Interviewer: The target is an anti-sigma factor antagonist from Verrucomicrobiota, possibly a single domain of it: MTLTPTAHLTAPAELCAATARQWRDRLDHEIKAEHEEVCIDLSKTRFIDSSGLGVLLTLNKNLRSRGVSLKLLNPSTAVCQLIELTRLHRVFEIIHD

The starting design is an 88-residue minibinder: NNEDEEEEVIAELLSLKIELLMNRIRFTRGGSSKVSRKSADKVIKRALKVGEKVAKEHDDDDIISFLLDVMFEYVRLLRRFIRKAAKQ

Predicted structure:
């Protein structure tokens, strides 16, 4: 999809306080001004806490201000449950495939 | 910088929402002891204090306002549950 201005990143196994800075740095490096869509693959993410959710929500907020879509791909049942319990399921676009 | 500070505020609000939810779950499972009530009261006080400060500092932020609304709703639900447990 070299003709599609989509950034695709695979999230780490743990999105938490200990990994948040490195993950944020990757997002800042990989997402460019010309991208119109960002896809975060959560299929390998086994654990997420409030810090990890905070990074994703901050990313969503920043991308939304630019008119760029964010899609969360294939979160685990546990990650989906946390998103729903915190009422973020209506904030994030979640894609299962 | 401002982006890093905002992310920390968002993470703190999310952490408080989860902690409030976990305290309510403990009461649902019959953990209504003096220790459980003191723990729930402590997190409520912290959530109200943090929420008041954040509301003043970030009053124009749509995402932070949404998080505050949900967190305050969770405070109200936990208080209601504590009051119901105290009547038994």
């Amino acid at each position: 999809m070299t003709l599609t201005p989509t950034a695709h990143l695979t999230a780490p196994a743990e999105l938490c306080a200990a990994t948040a800075r490195q993950w944020r740095d990757r997002l800042d490096h990989e997402i460019k001004a010309e991208h119109e869509e960002v896809c975060i693959d959560l299929s390998k993410t086994r654990f997420i806490d409030s810090s990890g959710l905070g990074v994703l929500l901050t990313l969503n907020k920043n991308l939304r201000s630019r008119g760029v879509s964010l899609k969360l791909l294939n979160p685990s049942t546990a990650v989906c449950q946390l998103i729903e319990l915190t009422r973020l399921h209506r904030v994030f676009e979640i894609i299962h495939d | 910088n401002n982006e890093d500070e905002e992310e920390e505020v968002i993470a703190e609000l999310l952490s408080l929402k989860i902690e409030l939810l976990m305290n309510r779950i403990r009461f649902t499972r019959g953990g209504s002891s003096k220790v459980s009530r003191k723990s729930a009261d402590k997190v409520i006080k912290r959530a109200l204090k943090v929420g008041e400060k954040v509301a003043k500092e970030h009053d124009d932020d749509d995402i932070i306002s949404f998080l505050l609304d949900v967190m305050f709703e969770y405070v109200r639900l936990l208080r209601r549950f504590i009051r119901k447990a105290a009547k038994q």

What does the site look like?

Designer: It is mostly helical. The target's Leu53, Leu57, Leu82 and Leu85 form a nonpolar patch, bordered by its positively charged Arg24, Lys61 and Arg87. The binder meets it mainly with its first and third helices. All structures and outcomes here are computed, not measured. Each round is compared with the parent sequence, the best design so far.

Interviewer: The opening round mutates the binder with E7P/F66Y. What happens?

Designer: It is far less likely to bind, by the model, and has no reliable pose. In the parent, Glu7 forms a salt bridge with the target's Arg24, while Phe66 rests against the target's Arg87 and Val91. Proline removes the charge and may distort the first helix, but tyrosine's added hydroxyl could also contribute.

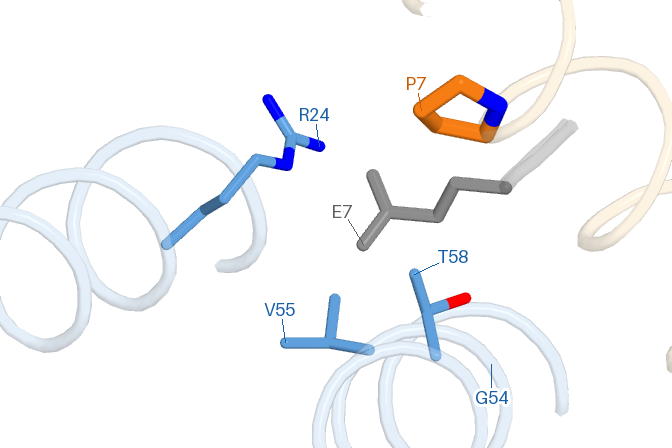
E7P overlaid on the parent's pose near target Arg24, Val55 and Thr58, with old side chains gray, new ones orange and target residues blue. Dashes in these pictures mark polar contacts in a single prediction; some don't hold up in repeat predictions, and the text doesn't count them.

Interviewer: What about K17Y/F66S?

Designer: The calculation disfavors it and cannot place the binder with confidence. Lys17 hydrogen-bonds to the backbone of target Thr86, which tyrosine may not reproduce, and serine is too small to replace Phe66's ring. Either could be responsible.

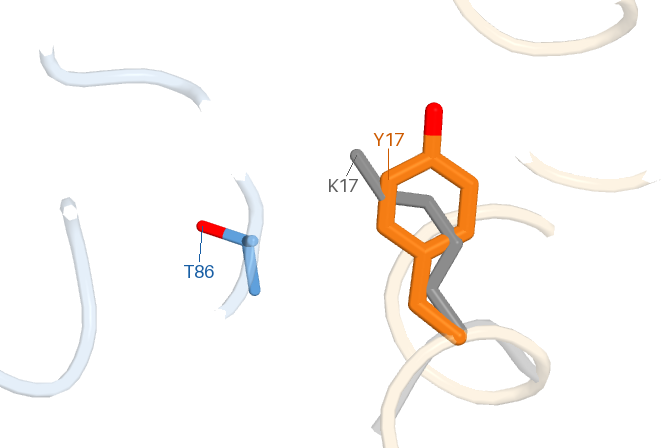
K17Y beside target Thr86.

Interviewer: And I63D/L67I, in the third helix?

Designer: That is inferior by the score, with an uncertain pose. Both original residues touch target Leu57, and Ile63 also meets target Lys61. A charge beside leucine may be costly, as may the altered shape at 67.

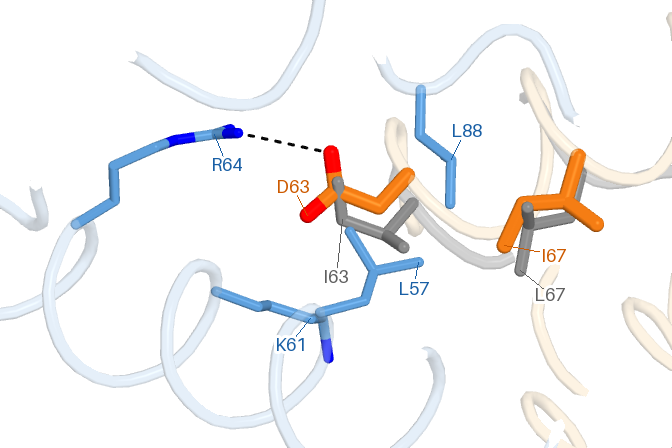
I63D/L67I near target Leu57, Lys61, Arg64 and Leu88.

Interviewer: How does E6W/E7S fare?

Designer: It is strongly disfavored by the calculation, and no dependable pose emerges. Glu6 pairs with the target's Lys61 and Glu7 with its Arg24. Neither replacement is charged, so losing those salt bridges is a plausible cause.

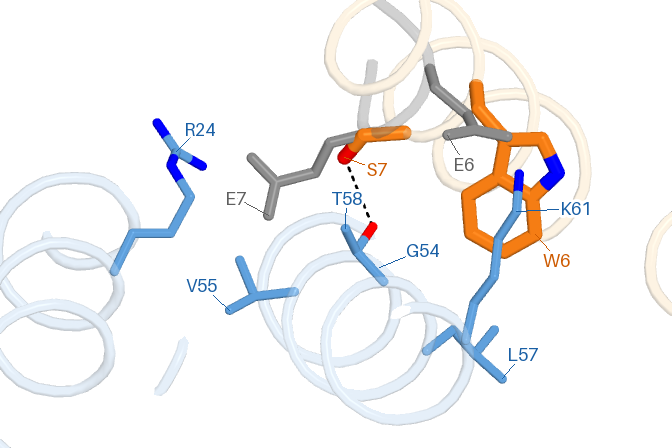
E6W/E7S near target Arg24, Thr58 and Lys61.

Interviewer: What does K17D do?

Designer: It is far more likely to bind, by the model, and becomes the parent sequence. Asp17 gives up lysine's hold on target Thr86 and makes no lasting contact itself. Elsewhere, Leu14 gains the target's Thr86 and Leu88, Tyr74 hydrogen-bonds to its Arg87, and Ile18 loses Thr86. My inference is that a negative charge suits the neighborhood of Arg87 better than a positive one.

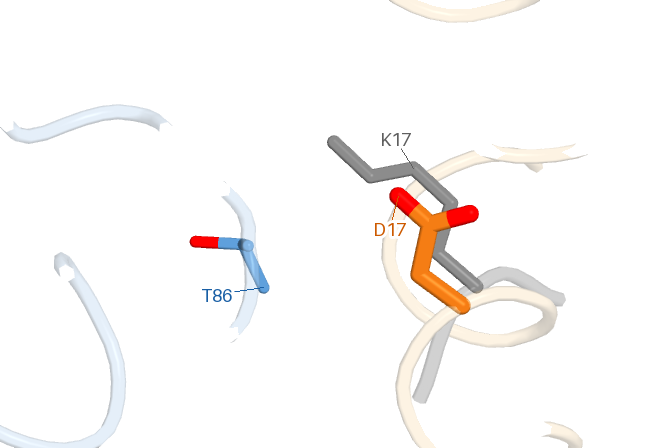
K17D beside target Thr86.

Interviewer: Next is E7D/I63F.

Designer: By the score it is far inferior, with no trustworthy pose. Aspartate keeps the charge but may be too short to reach target Arg24 as Glu7 does. Phenylalanine might also crowd the target's Leu57 and Lys61, where Ile63 sits.

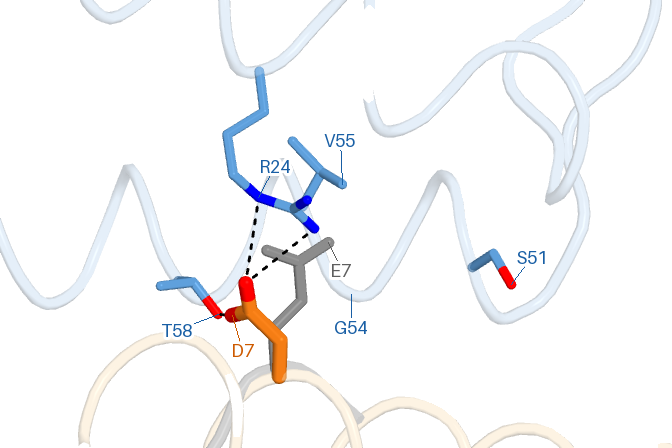
E7D near target Arg24, Val55 and Thr58.

Interviewer: How about I18L/V70I?

Designer: It is less likely to bind, by the model. Leu18 keeps target Leu82 and adds Thr86, and Ile70 lies against target Arg87 as valine does. However, Leu14 loses target Leu88 and Tyr74 stops packing against Arg87. The new shapes may unsettle their neighbors, though the contacts give no clear cause.

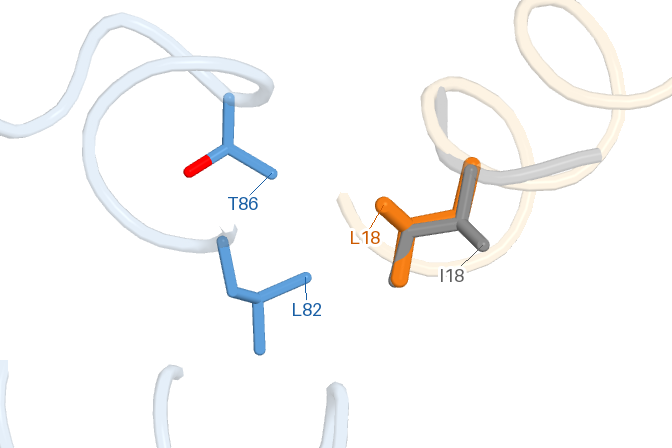
I18L beside target Leu82 and Thr86.

Interviewer: What comes of L21I/Y74S?

Designer: The calculation favors it, so both mutations carry forward. Ile21 keeps leucine's contact with target Leu85. Ser74 gives up tyrosine's hydrogen bonds to the target's Leu85 backbone and Arg87. Ile18 regains target Thr86, while Leu14 loses Thr86 and Leu88. These contacts don't explain the gain, and neither mutation can take sole credit.

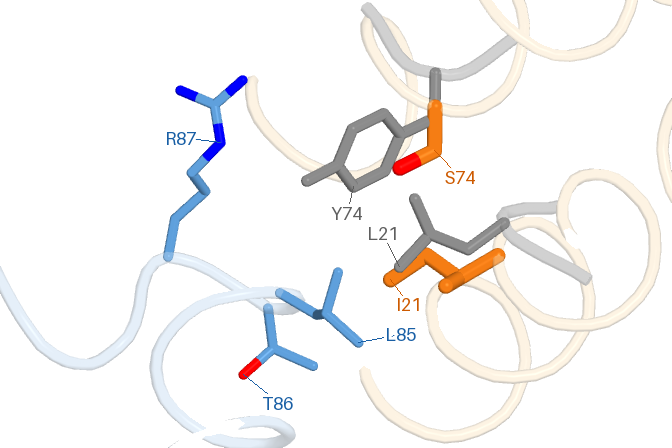
L21I/Y74S near target Leu85, Thr86 and Arg87.

Interviewer: And I21H/E73Y?

Designer: It is about level by the score, so the parent stays. His21 still touches target Leu85 and adds a hydrogen bond to its backbone. Tyr73 only grazes target Arg87, where Glu73 has a salt bridge. Gain and loss may cancel, or both may matter little.

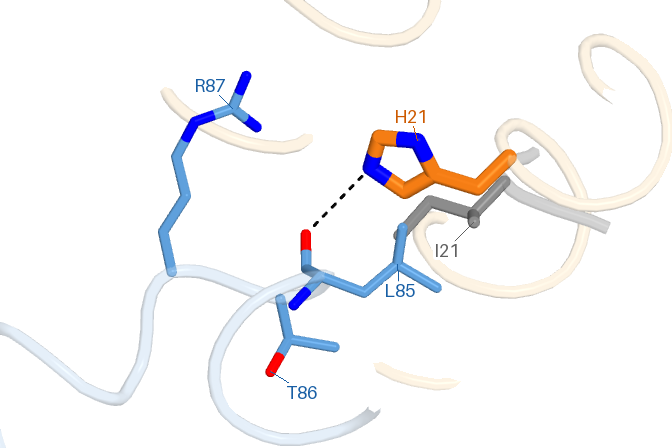
I21H near target Leu85, Thr86 and Arg87.

Interviewer: What is the result of L14Y/I63L?

Designer: The model finds it much less likely to bind and settles on no clear pose. Leu14 nestles among the target's Ser50, Leu53 and Leu57, where tyrosine may be too large and polar. Ile63's contact with target Lys61 could also be disturbed.

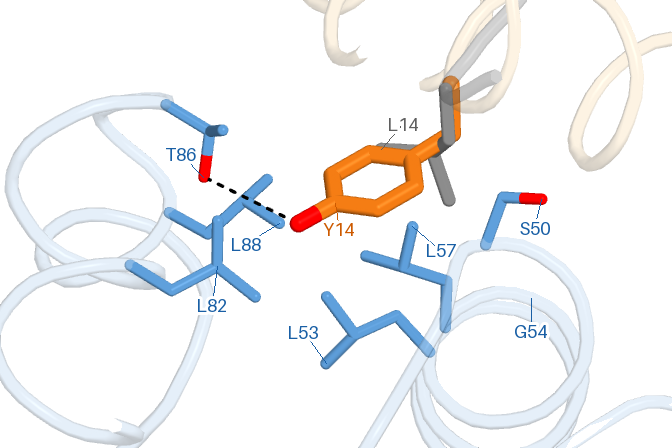
L14Y among target Ser50, Leu53, Leu57 and Leu88.

Interviewer: What about I21F alone?

Designer: The calculation has no real preference, and Ile21 stays. Phenylalanine covers target Leu85 as isoleucine does, and Leu14 picks up target Thr86. Position 21 seems to have room for a ring without profiting from it.

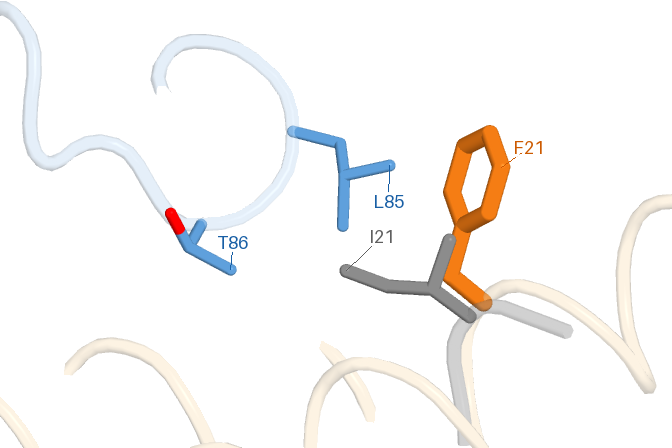
I21F beside target Leu85 and Thr86.

Interviewer: How does V70S do?

Designer: It is superior by the score and becomes the parent sequence. Valine only leans on target Arg87, whereas Ser70 hydrogen-bonds to that residue and to the backbone of target Thr86. Asp17 now forms a salt bridge with Arg87, Ser74 hydrogen-bonds to it and Glu73 packs against it. A small polar side chain probably lets this arginine settle among partners that suit its charge.

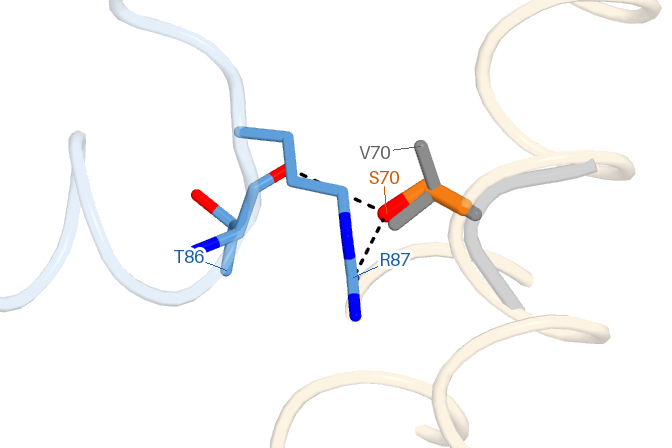
V70S beside target Thr86 and Arg87.

Interviewer: What happens with D17K, restoring the lysine?

Designer: It is disfavored by the calculation. Asp17's salt bridge gives way to a positive charge close to target Arg87. Glu73 pairs with that arginine and nearby packing shifts, evidently without compensating. Repulsion would fit both this result and the earlier K17D.

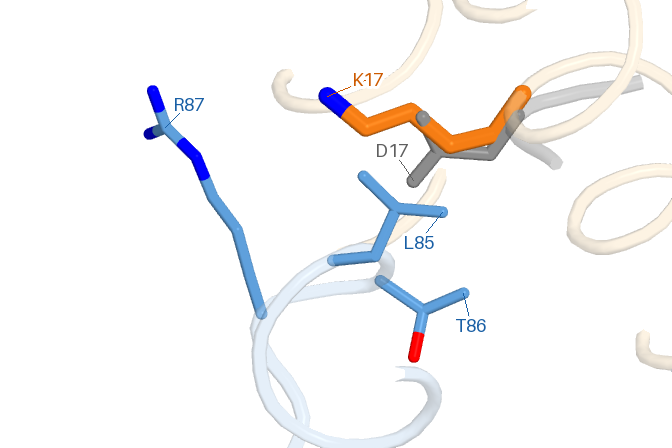
D17K near target Leu85, Thr86 and Arg87.

Interviewer: And L14I/I21V?

Designer: It is about as likely to bind, by the model, so neither mutation is kept. Ile14 meets the target's Ser50, Leu53 and Leu57, just as leucine does. Val21 holds target Leu85 but no longer reaches Thr86. Modest changes among aliphatic side chains appear tolerable here.

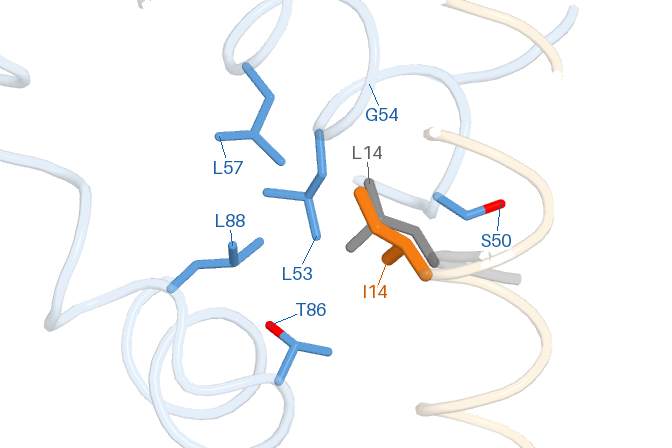
L14I among target Ser50, Leu53 and Leu57.

Interviewer: Next comes E7H/F66S.

Designer: The score rates it inferior. His7 touches the target's Arg24 and Thr58 but lacks the salt bridge. Ser66 abandons the target's Arg87, Arg90 and Val91, which Phe66 covers. Ser70 also loses its bond to target Thr86, and the binder's own Arg24 comes near target Arg87. Both mutated positions lose contacts, so I can't divide the blame.

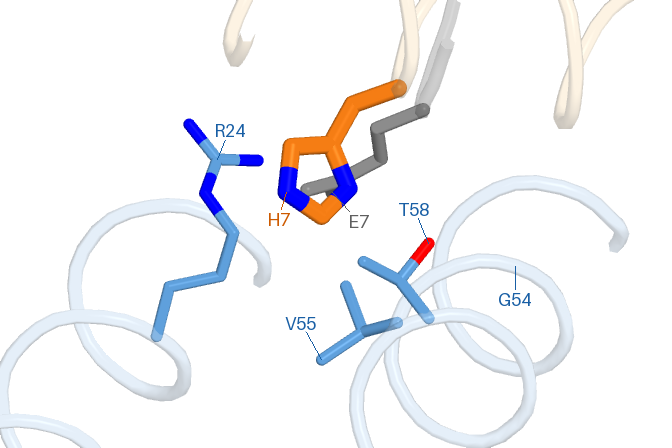
E7H near target Arg24, Val55 and Thr58.

Interviewer: What about I10M/A11V?

Designer: It is more likely to bind, by the model, and is the new parent sequence. Met10 keeps isoleucine's contact with target Leu57 and extends to Thr58. Val11 sits against the target's Ser50 and Ser51, which alanine hardly reaches. Glu7 adds a hydrogen bond to target Thr58, and Asp62 pairs with target Arg64. Together the mutations probably fill spare space along the first helix.

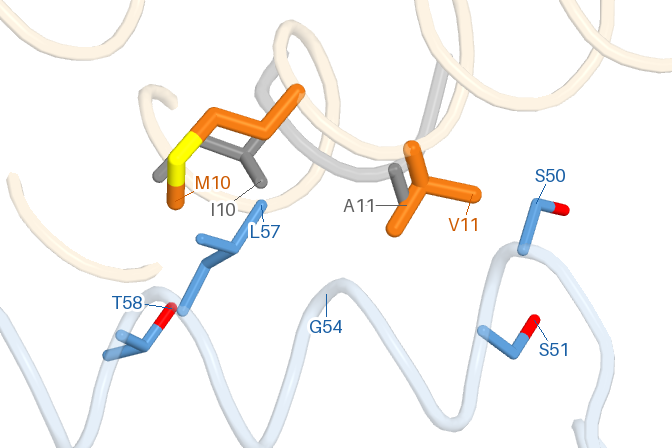
I10M/A11V near target Ser50, Ser51, Leu57 and Thr58.

Interviewer: How does A55G/F81A fare?

Designer: The calculation strongly disfavors it and yields no convincing pose. Neither the binder's Ala55, in its second helix, nor its Phe81, in the third, steadily touches the target. The damage may be to the binder's fold, since glycine can loosen a helix and removing a ring can leave a cavity.

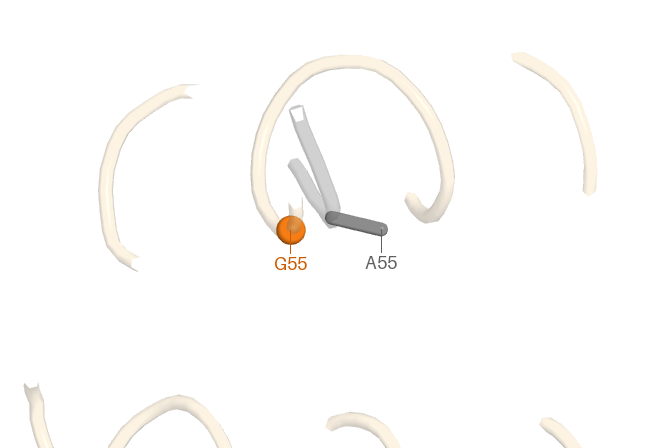
A55G overlaid on the parent's pose, with no target residue close enough to draw.

Interviewer: And A55G by itself?

Designer: It is essentially unchanged by the score, and the parent stays. Like alanine, Gly55 has no steady contact with the target. That points to F81A, alone or combined with glycine, as the cause of the previous drop.

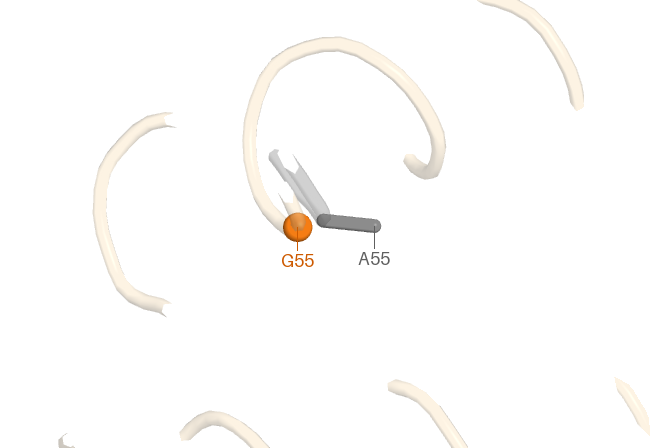
A55G, with no target residue nearby.

Interviewer: What does A40S do?

Designer: It is neither favored nor disfavored by the calculation, and is not kept. This second-helix position makes no lasting target contact as either alanine or serine, so the hydroxyl seems to matter little.

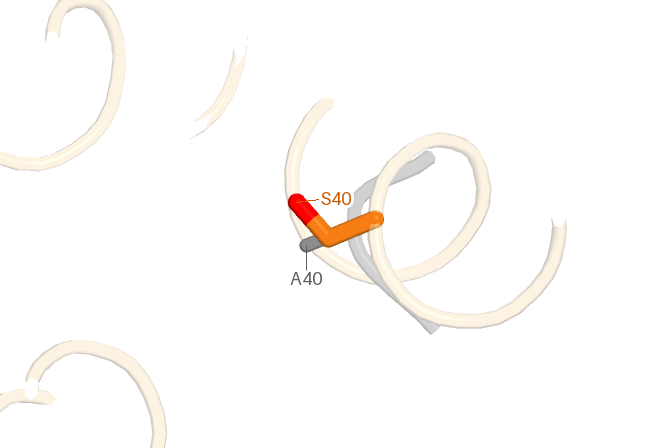
A40S, with no target residue in range.

Interviewer: Which design is best overall?

Designer: The one carrying I10M/A11V/K17D/L21I/V70S/Y74S. By the model, it is far more likely to bind than the starting design, and its interface is predicted with confidence.

Its sequence is: NNEDEEEEVMVELLSLDIELIMNRIRFTRGGSSKVSRKSADKVIKRALKVGEKVAKEHDDDDIISFLLDSMFESVRLLRRFIRKAAKQ

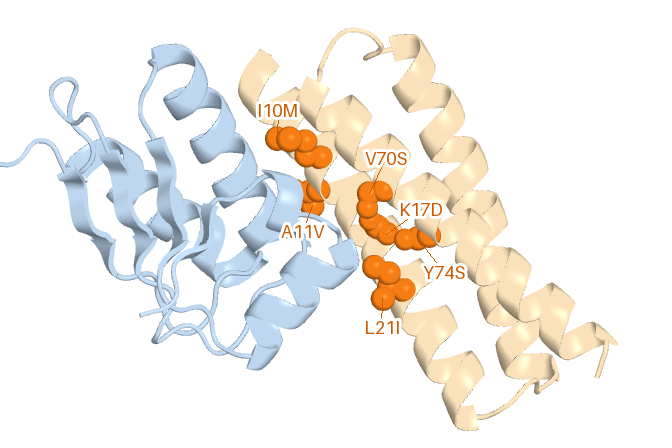
The final complex, with the target pale blue, the binder pale orange and side chains that differ from the start as orange spheres.

Interviewer: So what does this target want from a binder?

Designer: The predictions favor a nonpolar center with acidic and small polar residues around it. On the binder, Met10 and Leu67 cover target Leu57, Val11 and Leu14 meet target Ser50, and Ile18 and Ile21 reach the target's Leu82 and Leu85. Position 21 accepts varied side chains, while 14 appears best kept aliphatic. Phe66 covers the target's Arg87, Arg90 and Val91.

At the edges, the binder's Glu7 pairs with target Arg24, Glu6 and Asp61 with target Lys61, and Asp62 with target Arg64. The clearest evidence concerns target Arg87, where single mutations favor aspartate over lysine at binder position 17 and serine over valine at 70. Ser74 completes that polar surround.

The predictions argue against a positive charge near target Arg87. They also caution against replacing the binder's Glu7, Ile63 or Phe66, putting tyrosine at 14, or trimming Phe81, although each of those warnings rests on paired mutations.